Client: A lone glutamate stands out in an otherwise uncharged site on my target, a carrier domain-containing protein from Alphaproteobacteria. What does an antibody Fv need to fit there?

Target sequence: MKEIVKRSIEELNELLPMQKKLSIEEKTPLVGEKSSLESIDLVNLFVCLEKNLKEKKNHTLTFDEILQNIEHLKTVGSLELFLTKKFENEKK

Starting Fv: VH: QVQLQQPGAELVKPGASVKLSCKASGYTSFFGEMHWVKQRPGRGLEWIGRIDLSTGITKYNEKFKSKATLTVDKPSSTAYMQLSSLTSEDSAVYYCARLDFFGYRQPWYWGQGTTVTVSS VL: QAVVTQESALTTSPGETVTLTCRSSTGAVTTRGLANWVQEKPDHLFTGLIGGTTNRMPGVPARFSGSLIGNKAALTITGAQTEDEAIYFCALRIGSHTVFGGGTKLTVL

A model of the two together, with the target as the first chain:
Amino acid sequence: MKEIVKRSIEELNELLPMQKKLSIEEKTPLVGEKSSLESIDLVNLFVCLEKNLKEKKNHTLTFDEILQNIEHLKTVGSLELFLTKKFENEKK
Amino acid sequence: QVQLQQPGAELVKPGASVKLSCKASGYTSFFGEMHWVKQRPGRGLEWIGRIDLSTGITKYNEKFKSKATLTVDKPSSTAYMQLSSLTSEDSAVYYCARLDFFGYRQPWYWGQGTTVTVSS
Amino acid sequence: QAVVTQESALTTSPGETVTLTCRSSTGAVTTRGLANWVQEKPDHLFTGLIGGTTNRMPGVPARFSGSLIGNKAALTITGAQTEDEAIYFCALRIGSHTVFGGGTKLTVL
């Protein structure tokens, strides 16, 4: 899942002005007061994630699932962990 | 779905300030945008600005940058717009409109508006 | 500063198909322009119809659809009804701002 998240952030960064581009580090904030991402930027990130998960892993992620777990998605690292846990259970 | 509650009317004096509220109820997402819109007869709709409900970041129409201040109180799900230094030009109906993100749909929900009357 | 232009008035009849358009002064409307359509009925009754250019709001009748046609956003009413007589505003996101059009008064006779 780490590579999927990395690619999705790189694609988001192409849409962001230089001063808003995110570093791809485990502690980088995504959601909450410490994050520089506006709601539209988060939607764009989740669109990229949905696309990359479907294209690279044939996994389906819905926005409802993201919203239900938003408290666990505060950083890049927590997003990676969430995706890993979610799709490990579905492989079986 | 989301419902936005606004006071029906505010009567205020020239030179004063007023703080308009917009309380969201029903299902609301963690993130979205609250927009504020001014309507006067014959003048159409004017976009005042928006506040991001996740970050509190604001954007203003330059025309209203010194007139309006947007805030949000997340615990009560209430957005506010303060209008300062009121004149007769500020007499209007003011709407809040919430832009949510449900996947790609980006639905808009409108309040019923607050009629502000500035009179001496 | 950016201007959003709509037809000032259109007349249609019950059962007819009518298309309202929304043009930006800054260029072609794209899916990133996030066109939104709202209906105003008497006594300042505002109802959101379309968000994100194409997405019908919950509870909005299926006869309403949003699209891009050429360089413009469009609202199409397929099989107009007498209760559709209203003023229709579009709003576009242009840069970091939202800009409303002047509104289209739709008459259904």

Consultant: That is E38, in a loop just before the helix bearing S39, I40 and V43. Every structure and outcome here is a model's prediction, plausible but untested by experiment. Binder residues are marked VH or VL and numbered sequentially along each chain, not by an antibody scheme; unmarked residues are the target's. Each variant is built on the best design so far, the incumbent, and compared with it.

Client: Is VH G32→L, in CDR-H1, an upgrade over the starting design?

Consultant: Yes, it's a predicted upgrade, and it becomes the incumbent. The glycine makes a backbone hydrogen bond to S39, whereas the leucine only grazes that serine. Neighboring VH F31 trades its packing on S39 for a backbone hydrogen bond, VH F30 gains E71, and VH D52 stops packing against E38. The benefit may lie in how the loop settles.

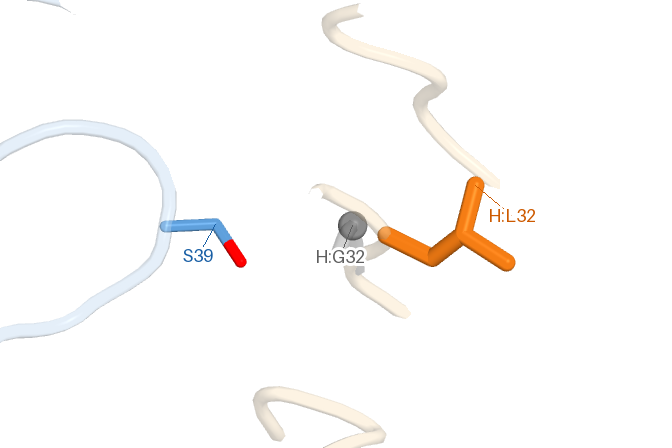
VH G32→L beside S39, with the old side chain gray, the new one orange and the target blue. These views use one predicted model apiece and draw its polar contacts as dashes; the text follows the consensus of the predictions, so the two can differ.

Client: Up, down or flat: how does VH L32→F with VH R50→K, in CDR-H2, affect binding?

Consultant: Sharply down, by prediction. The incumbent's VH R50 forms a salt bridge with E38, but this variant cannot be reliably placed on the target. The ring may be too bulky, or lysine a poor stand-in for arginine; I can't separate the two.

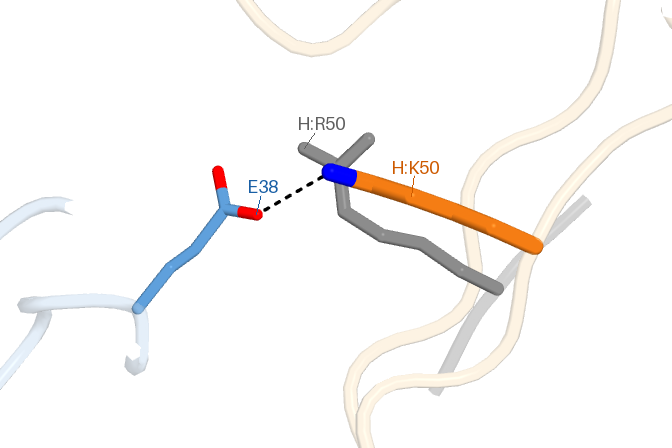
VH R50→K beside target E38.

Client: Does VH L32→A with VH F102→Y, in CDR-H3, damage binding?

Consultant: It doesn't; predicted binding improves, and both are kept. Alanine brushes S39 as leucine does, and tyrosine preserves the packing on L67. VH F31 returns from hydrogen bonding to packing on S39, VH D52 packs there too, and VH S54 adds a hydrogen bond to it, while VH F30 loses E71. A closer fit around S39 may explain the gain.

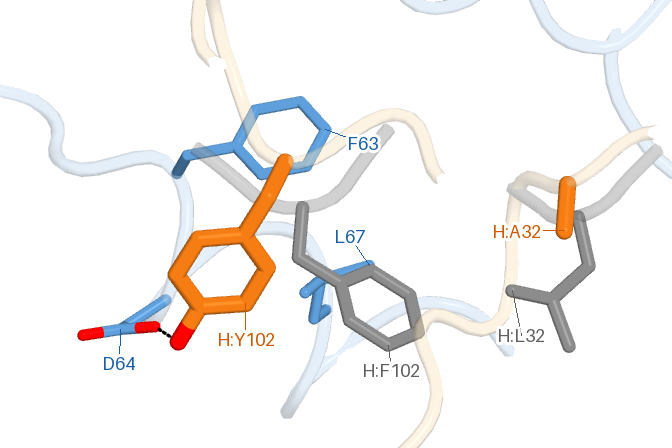
VH F102→Y and VH L32→A with target F63, D64 and L67.

Client: Is VH S54→N, in CDR-H2, with VL L34→I, in CDR-L1, an upgrade?

Consultant: No, it's modelled as a sideways move, so the incumbent stays. Asparagine gives up the serine's hydrogen bond to S39, and isoleucine rests on I40 just as leucine does. VL R93 also loses a salt bridge with E38, with little apparent net cost.

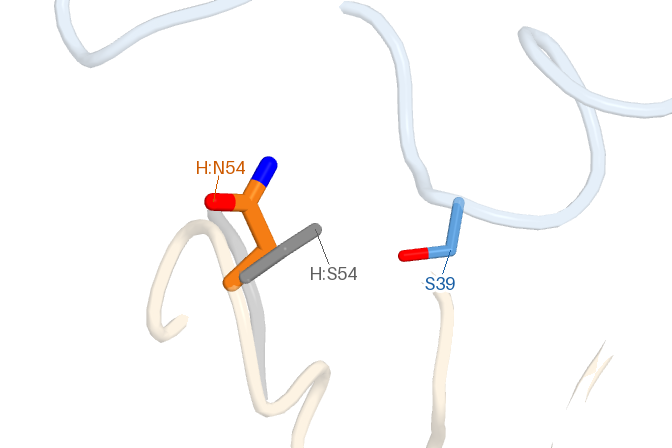
VH S54→N beside target S39.

Client: Up, down or flat for VH F31→Y with VL L34→F?

Consultant: Down in predicted binding, so neither is kept. VH F31 lies against S39, L42, V43, F46, F63, L67 and I70, and tyrosine retains only I70. Its hydroxyl is probably costly to bury in such a nonpolar patch, though the VL substitution, which still meets I40, may contribute. VH Y104 picks up F46 and F63, but the VH S54 hydrogen bond and VL R93 salt bridge disappear.

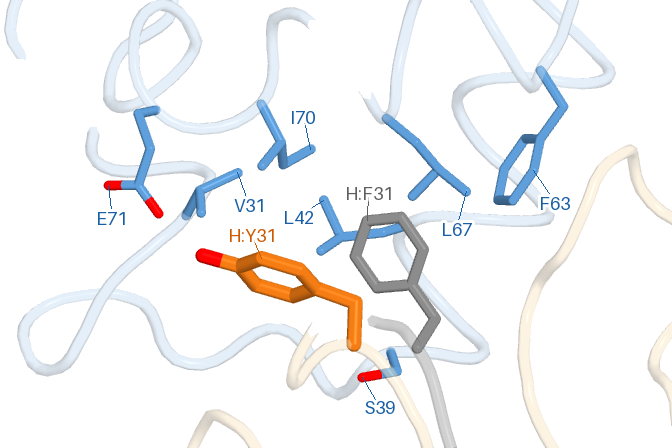
VH F31→Y with target V31, S39, L42, F63, L67, I70 and E71.

Client: Assess whether VH R50→Y damages binding.

Consultant: It doesn't; computed binding is stable, and the incumbent stands. Tyrosine replaces the salt bridge to E38 with a hydrogen bond. VL R93 loses its own bridge and VH D52 its packing on S39, but VH K59 now pairs with E38, which may compensate.

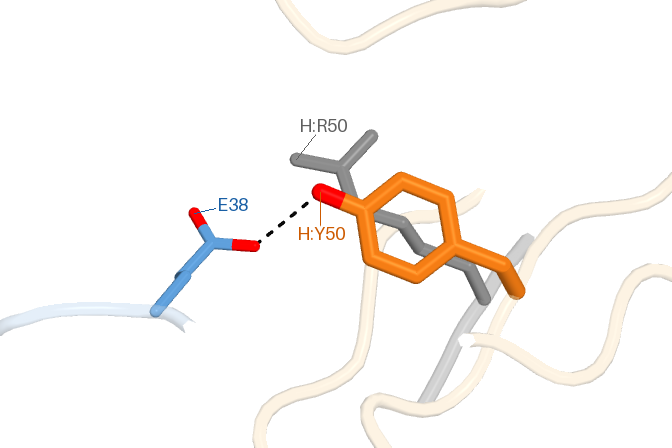
VH R50→Y beside target E38.

Client: Is VH T58→I, in CDR-H2, with VL L34→R an upgrade?

Consultant: Yes, it's an expected upgrade, and both carry forward. Arginine keeps the leucine's contact with I40 and adds a hydrogen bond to N44, which suits a side chain with a greasy stem and polar tip. VH position 58 has no lasting target contact either way, but nearby VH T55 gains E38 and VH I57 gains S36, while VH S54 loses its bond to S39. Either substitution could be responsible.

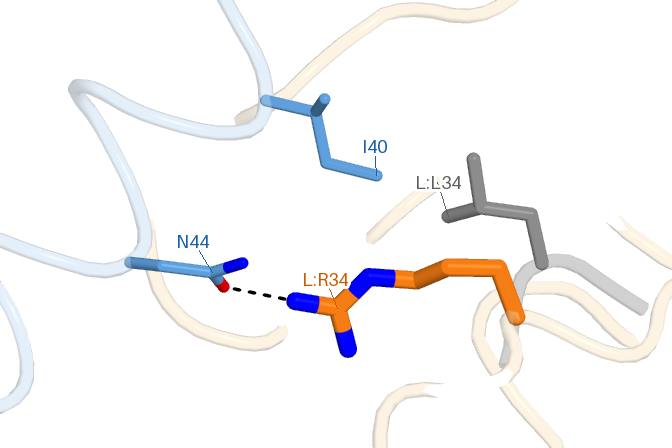
VL L34→R with target I40 and N44.

Client: Which way does binding go with VH I57→R, in CDR-H2, and VL R34→E?

Consultant: Down, the prediction says, so both are dropped. The new arginine keeps S36 and bonds to the backbone of S35, but loses the isoleucine's packing on E38. The glutamate lets go of both I40 and N44, plausibly a cost of its shorter reach and reversed charge. At S39, VH S54 regains its bond and VH D52 stops packing.

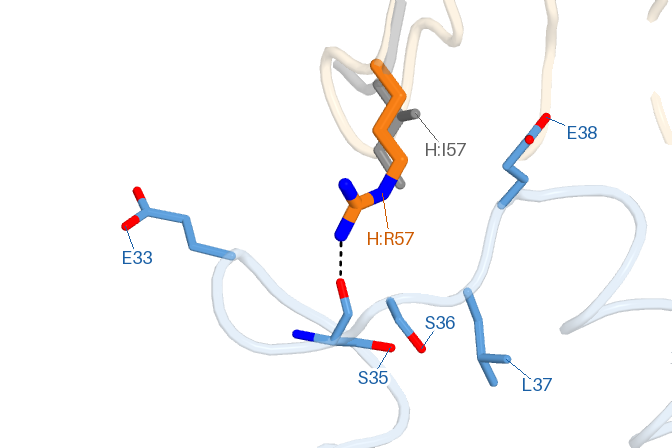
VH I57→R with target E33, S35, S36, L37 and E38.

Client: Does VH S54→Y with VH T55→D harm binding?

Consultant: It does; predicted binding suffers badly, and the incumbent stays. The serine only skims S39, and tyrosine merely skims V31, S39 and L42. Aspartate swaps the threonine's packing on E38 for a faint touch on L37, perhaps because the two carboxylates repel. VH I57 also loses S36, though VH Y102 gains F63.

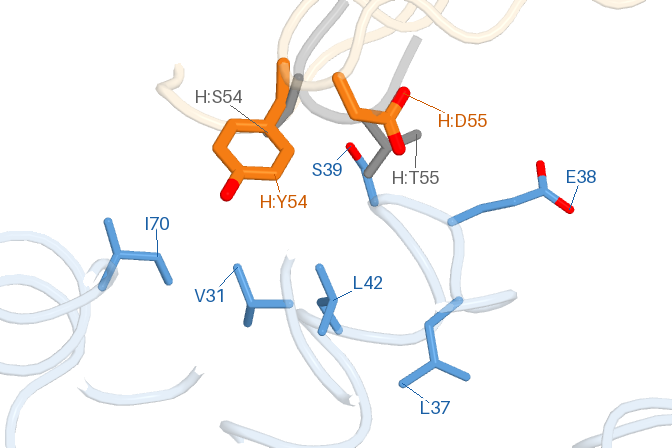
VH T55→D and VH S54→Y with target V31, L37, E38, S39, L42 and I70.

Client: Is VH F30→M, in CDR-H1, with VH F101→I, in CDR-H3, an upgrade?

Consultant: No, it's a computed downgrade, and neither is kept. Methionine still meets L67, isoleucine holds S39 and I40 while adding V43, and VH S54 bonds to S39. These contacts don't explain the decline.

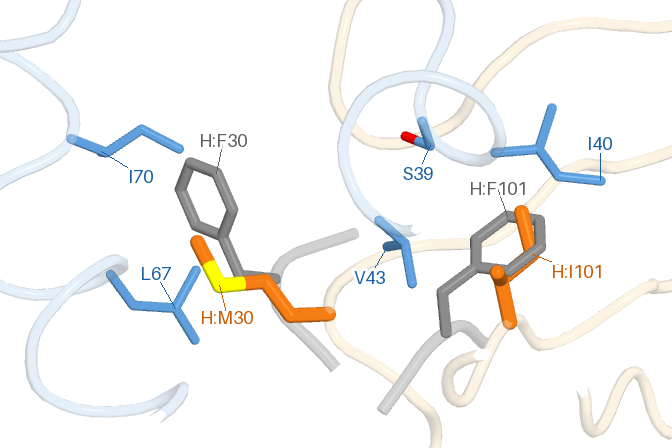
VH F101→I and VH F30→M with target S39, I40, V43, L67 and I70.

Client: Up, down or flat for VH K59→R, in CDR-H2?

Consultant: Flat, as modelled, so the lysine stays. It hardly reaches E38, whereas arginine forms a salt bridge there. But arginine also approaches the positive K20, so attraction and repulsion may cancel.

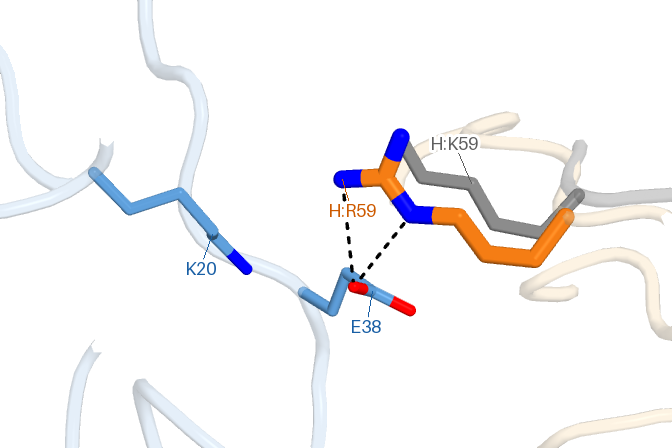
VH K59→R with target K20 and E38.

Client: Assess whether VH F31→L with VH F101→N damages binding.

Consultant: It does; expected binding falls steeply, and both are discarded. Leucine keeps S39 and L67 and gains F63, but loses L42, V43 and F46. Asparagine keeps S39 and I40 and adds V43, setting a polar amide against largely nonpolar surface. VH F30 shifts from L67 to I70, and VL R93 leaves I40. Losing either ring could weaken the hydrophobic center.

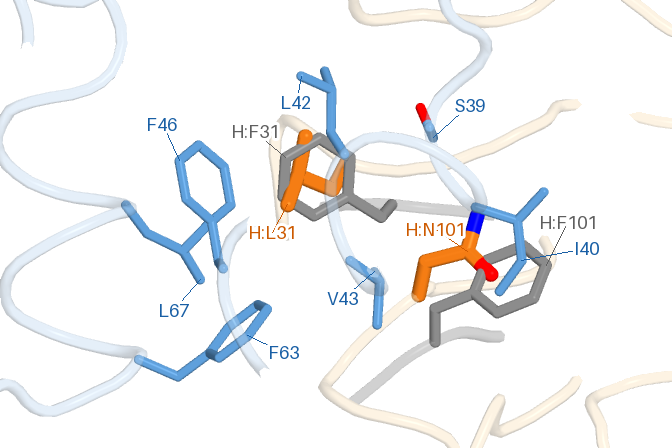
VH F31→L and VH F101→N with target S39, I40, L42, V43, F46, F63 and L67.

Client: Is VH F31→I with VH R50→V an upgrade?

Consultant: No, it's a large predicted downgrade, leaving the incumbent in place. No trustworthy bound arrangement emerges, so I have no new contacts to compare. Removing both the ring on the hydrophobic patch and a salt bridge to E38 is probably too much.

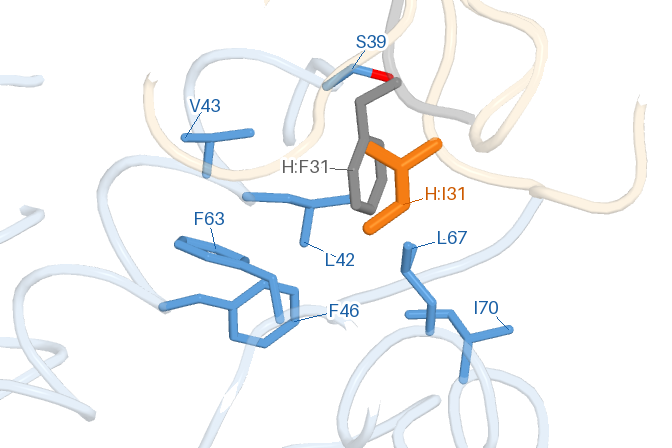
VH F31→I with target S39, L42, V43, F46, F63, L67 and I70.

Client: Up, down or flat for VH S54→F with VL S96→G, in CDR-L3?

Consultant: Up, by prediction, making this the incumbent. Where serine only brushes S39, phenylalanine settles against V31 and L42, although VH I57 loses S36. VL position 96 makes no stable contact before or after. Added hydrophobic burial is the likely reason, though it isn't isolated. The earlier variant with tyrosine here may suffer from its hydroxyl or from the accompanying VH T55→D.

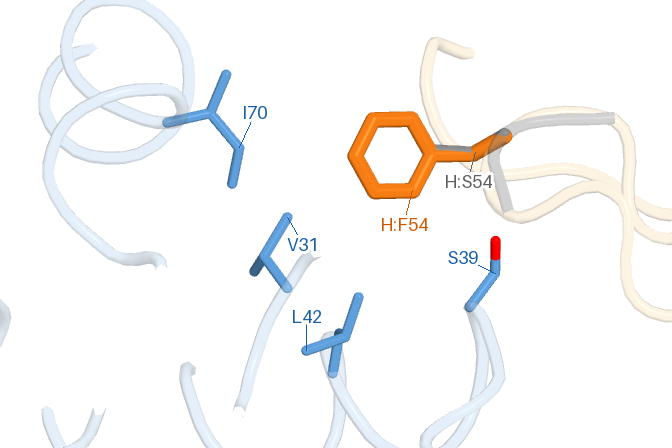
VH S54→F with target V31, S39, L42 and I70.

Client: Does VH F31→R with VH G103→D, in CDR-H3, damage binding?

Consultant: It does; modelled binding suffers severely, and neither is kept. In the incumbent, the phenylalanine covers the hydrophobic patch and the glycine lies lightly against V43. The variant has no dependable placement, but charges at these nonpolar spots are presumably expensive to bury.

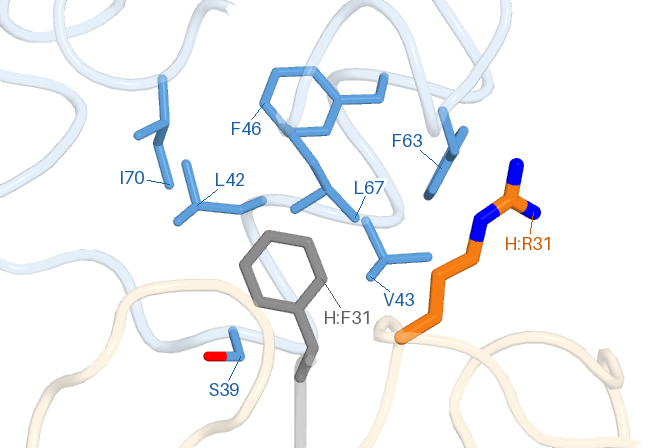
VH F31→R with target S39, L42, V43, F46, F63, L67 and I70.

Client: Is VH Y104→Q with VH P107→E, both in CDR-H3, an upgrade?

Consultant: Yes, it's a predicted upgrade, and both are adopted. Glutamine rests on V47 as tyrosine does, and VH position 107 has no consistent target contact in either form. The contacts leave this gain unexplained.

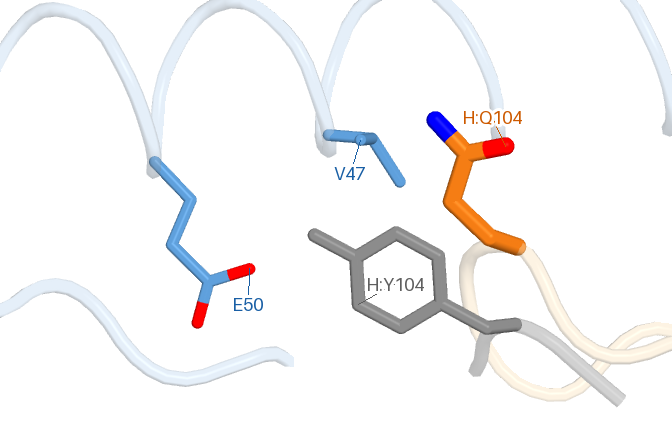
VH Y104→Q with target V47 and E50.

Client: Which design comes out best overall?

Consultant: That one, with a confidently modelled interface and far better predicted binding than the start. It carries VH G32→A, S54→F, T58→I, F102→Y, Y104→Q and P107→E, plus VL L34→R and S96→G.

Its sequence: VH: QVQLQQPGAELVKPGASVKLSCKASGYTSFFAEMHWVKQRPGRGLEWIGRIDLFTGIIKYNEKFKSKATLTVDKPSSTAYMQLSSLTSEDSAVYYCARLDFYGQRQEWYWGQGTTVTVSS VL: QAVVTQESALTTSPGETVTLTCRSSTGAVTTRGRANWVQEKPDHLFTGLIGGTTNRMPGVPARFSGSLIGNKAALTITGAQTEDEAIYFCALRIGGHTVFGGGTKLTVL

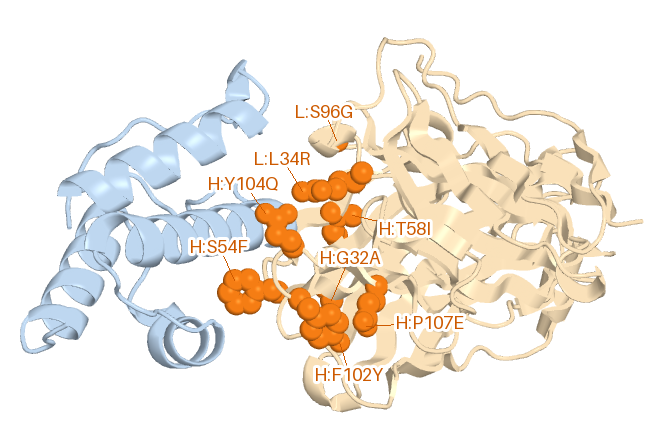
The whole final complex, with the target pale blue, the binder pale orange and side chains that differ from the start as orange spheres.

Client: So what does this target want from a binder?

Consultant: The predictions favor phenylalanines across its nonpolar face: VH F31 on L42, V43, F46 and L67, VH F30 on L67 and I70, VH F54 on V31, L42 and I70, and VH F101 on S39 and I40. Beside them, VH D52 hydrogen bonds to S39 and VH R50 pairs with E38, which VH T55 and VH I57 flank. Tyrosine can replace that arginine, apparently with help from a nearby lysine, while an extra bridge from VH position 59 brings no gain.

They also favor designs with a small alanine at VH 32, glutamine on V47 at VH 104 and arginine at VL 34, although that arginine's contacts with I40 and N44 aren't evident in the final interface. They argue against replacing VH F31 or VH F101, a ring at VH 32, and acidic residues at VH 55, VH 103 or VL 34. Each of those warnings comes from paired substitutions, and the best supported is to keep VH F31, since every variant that alters it is predicted to bind worse.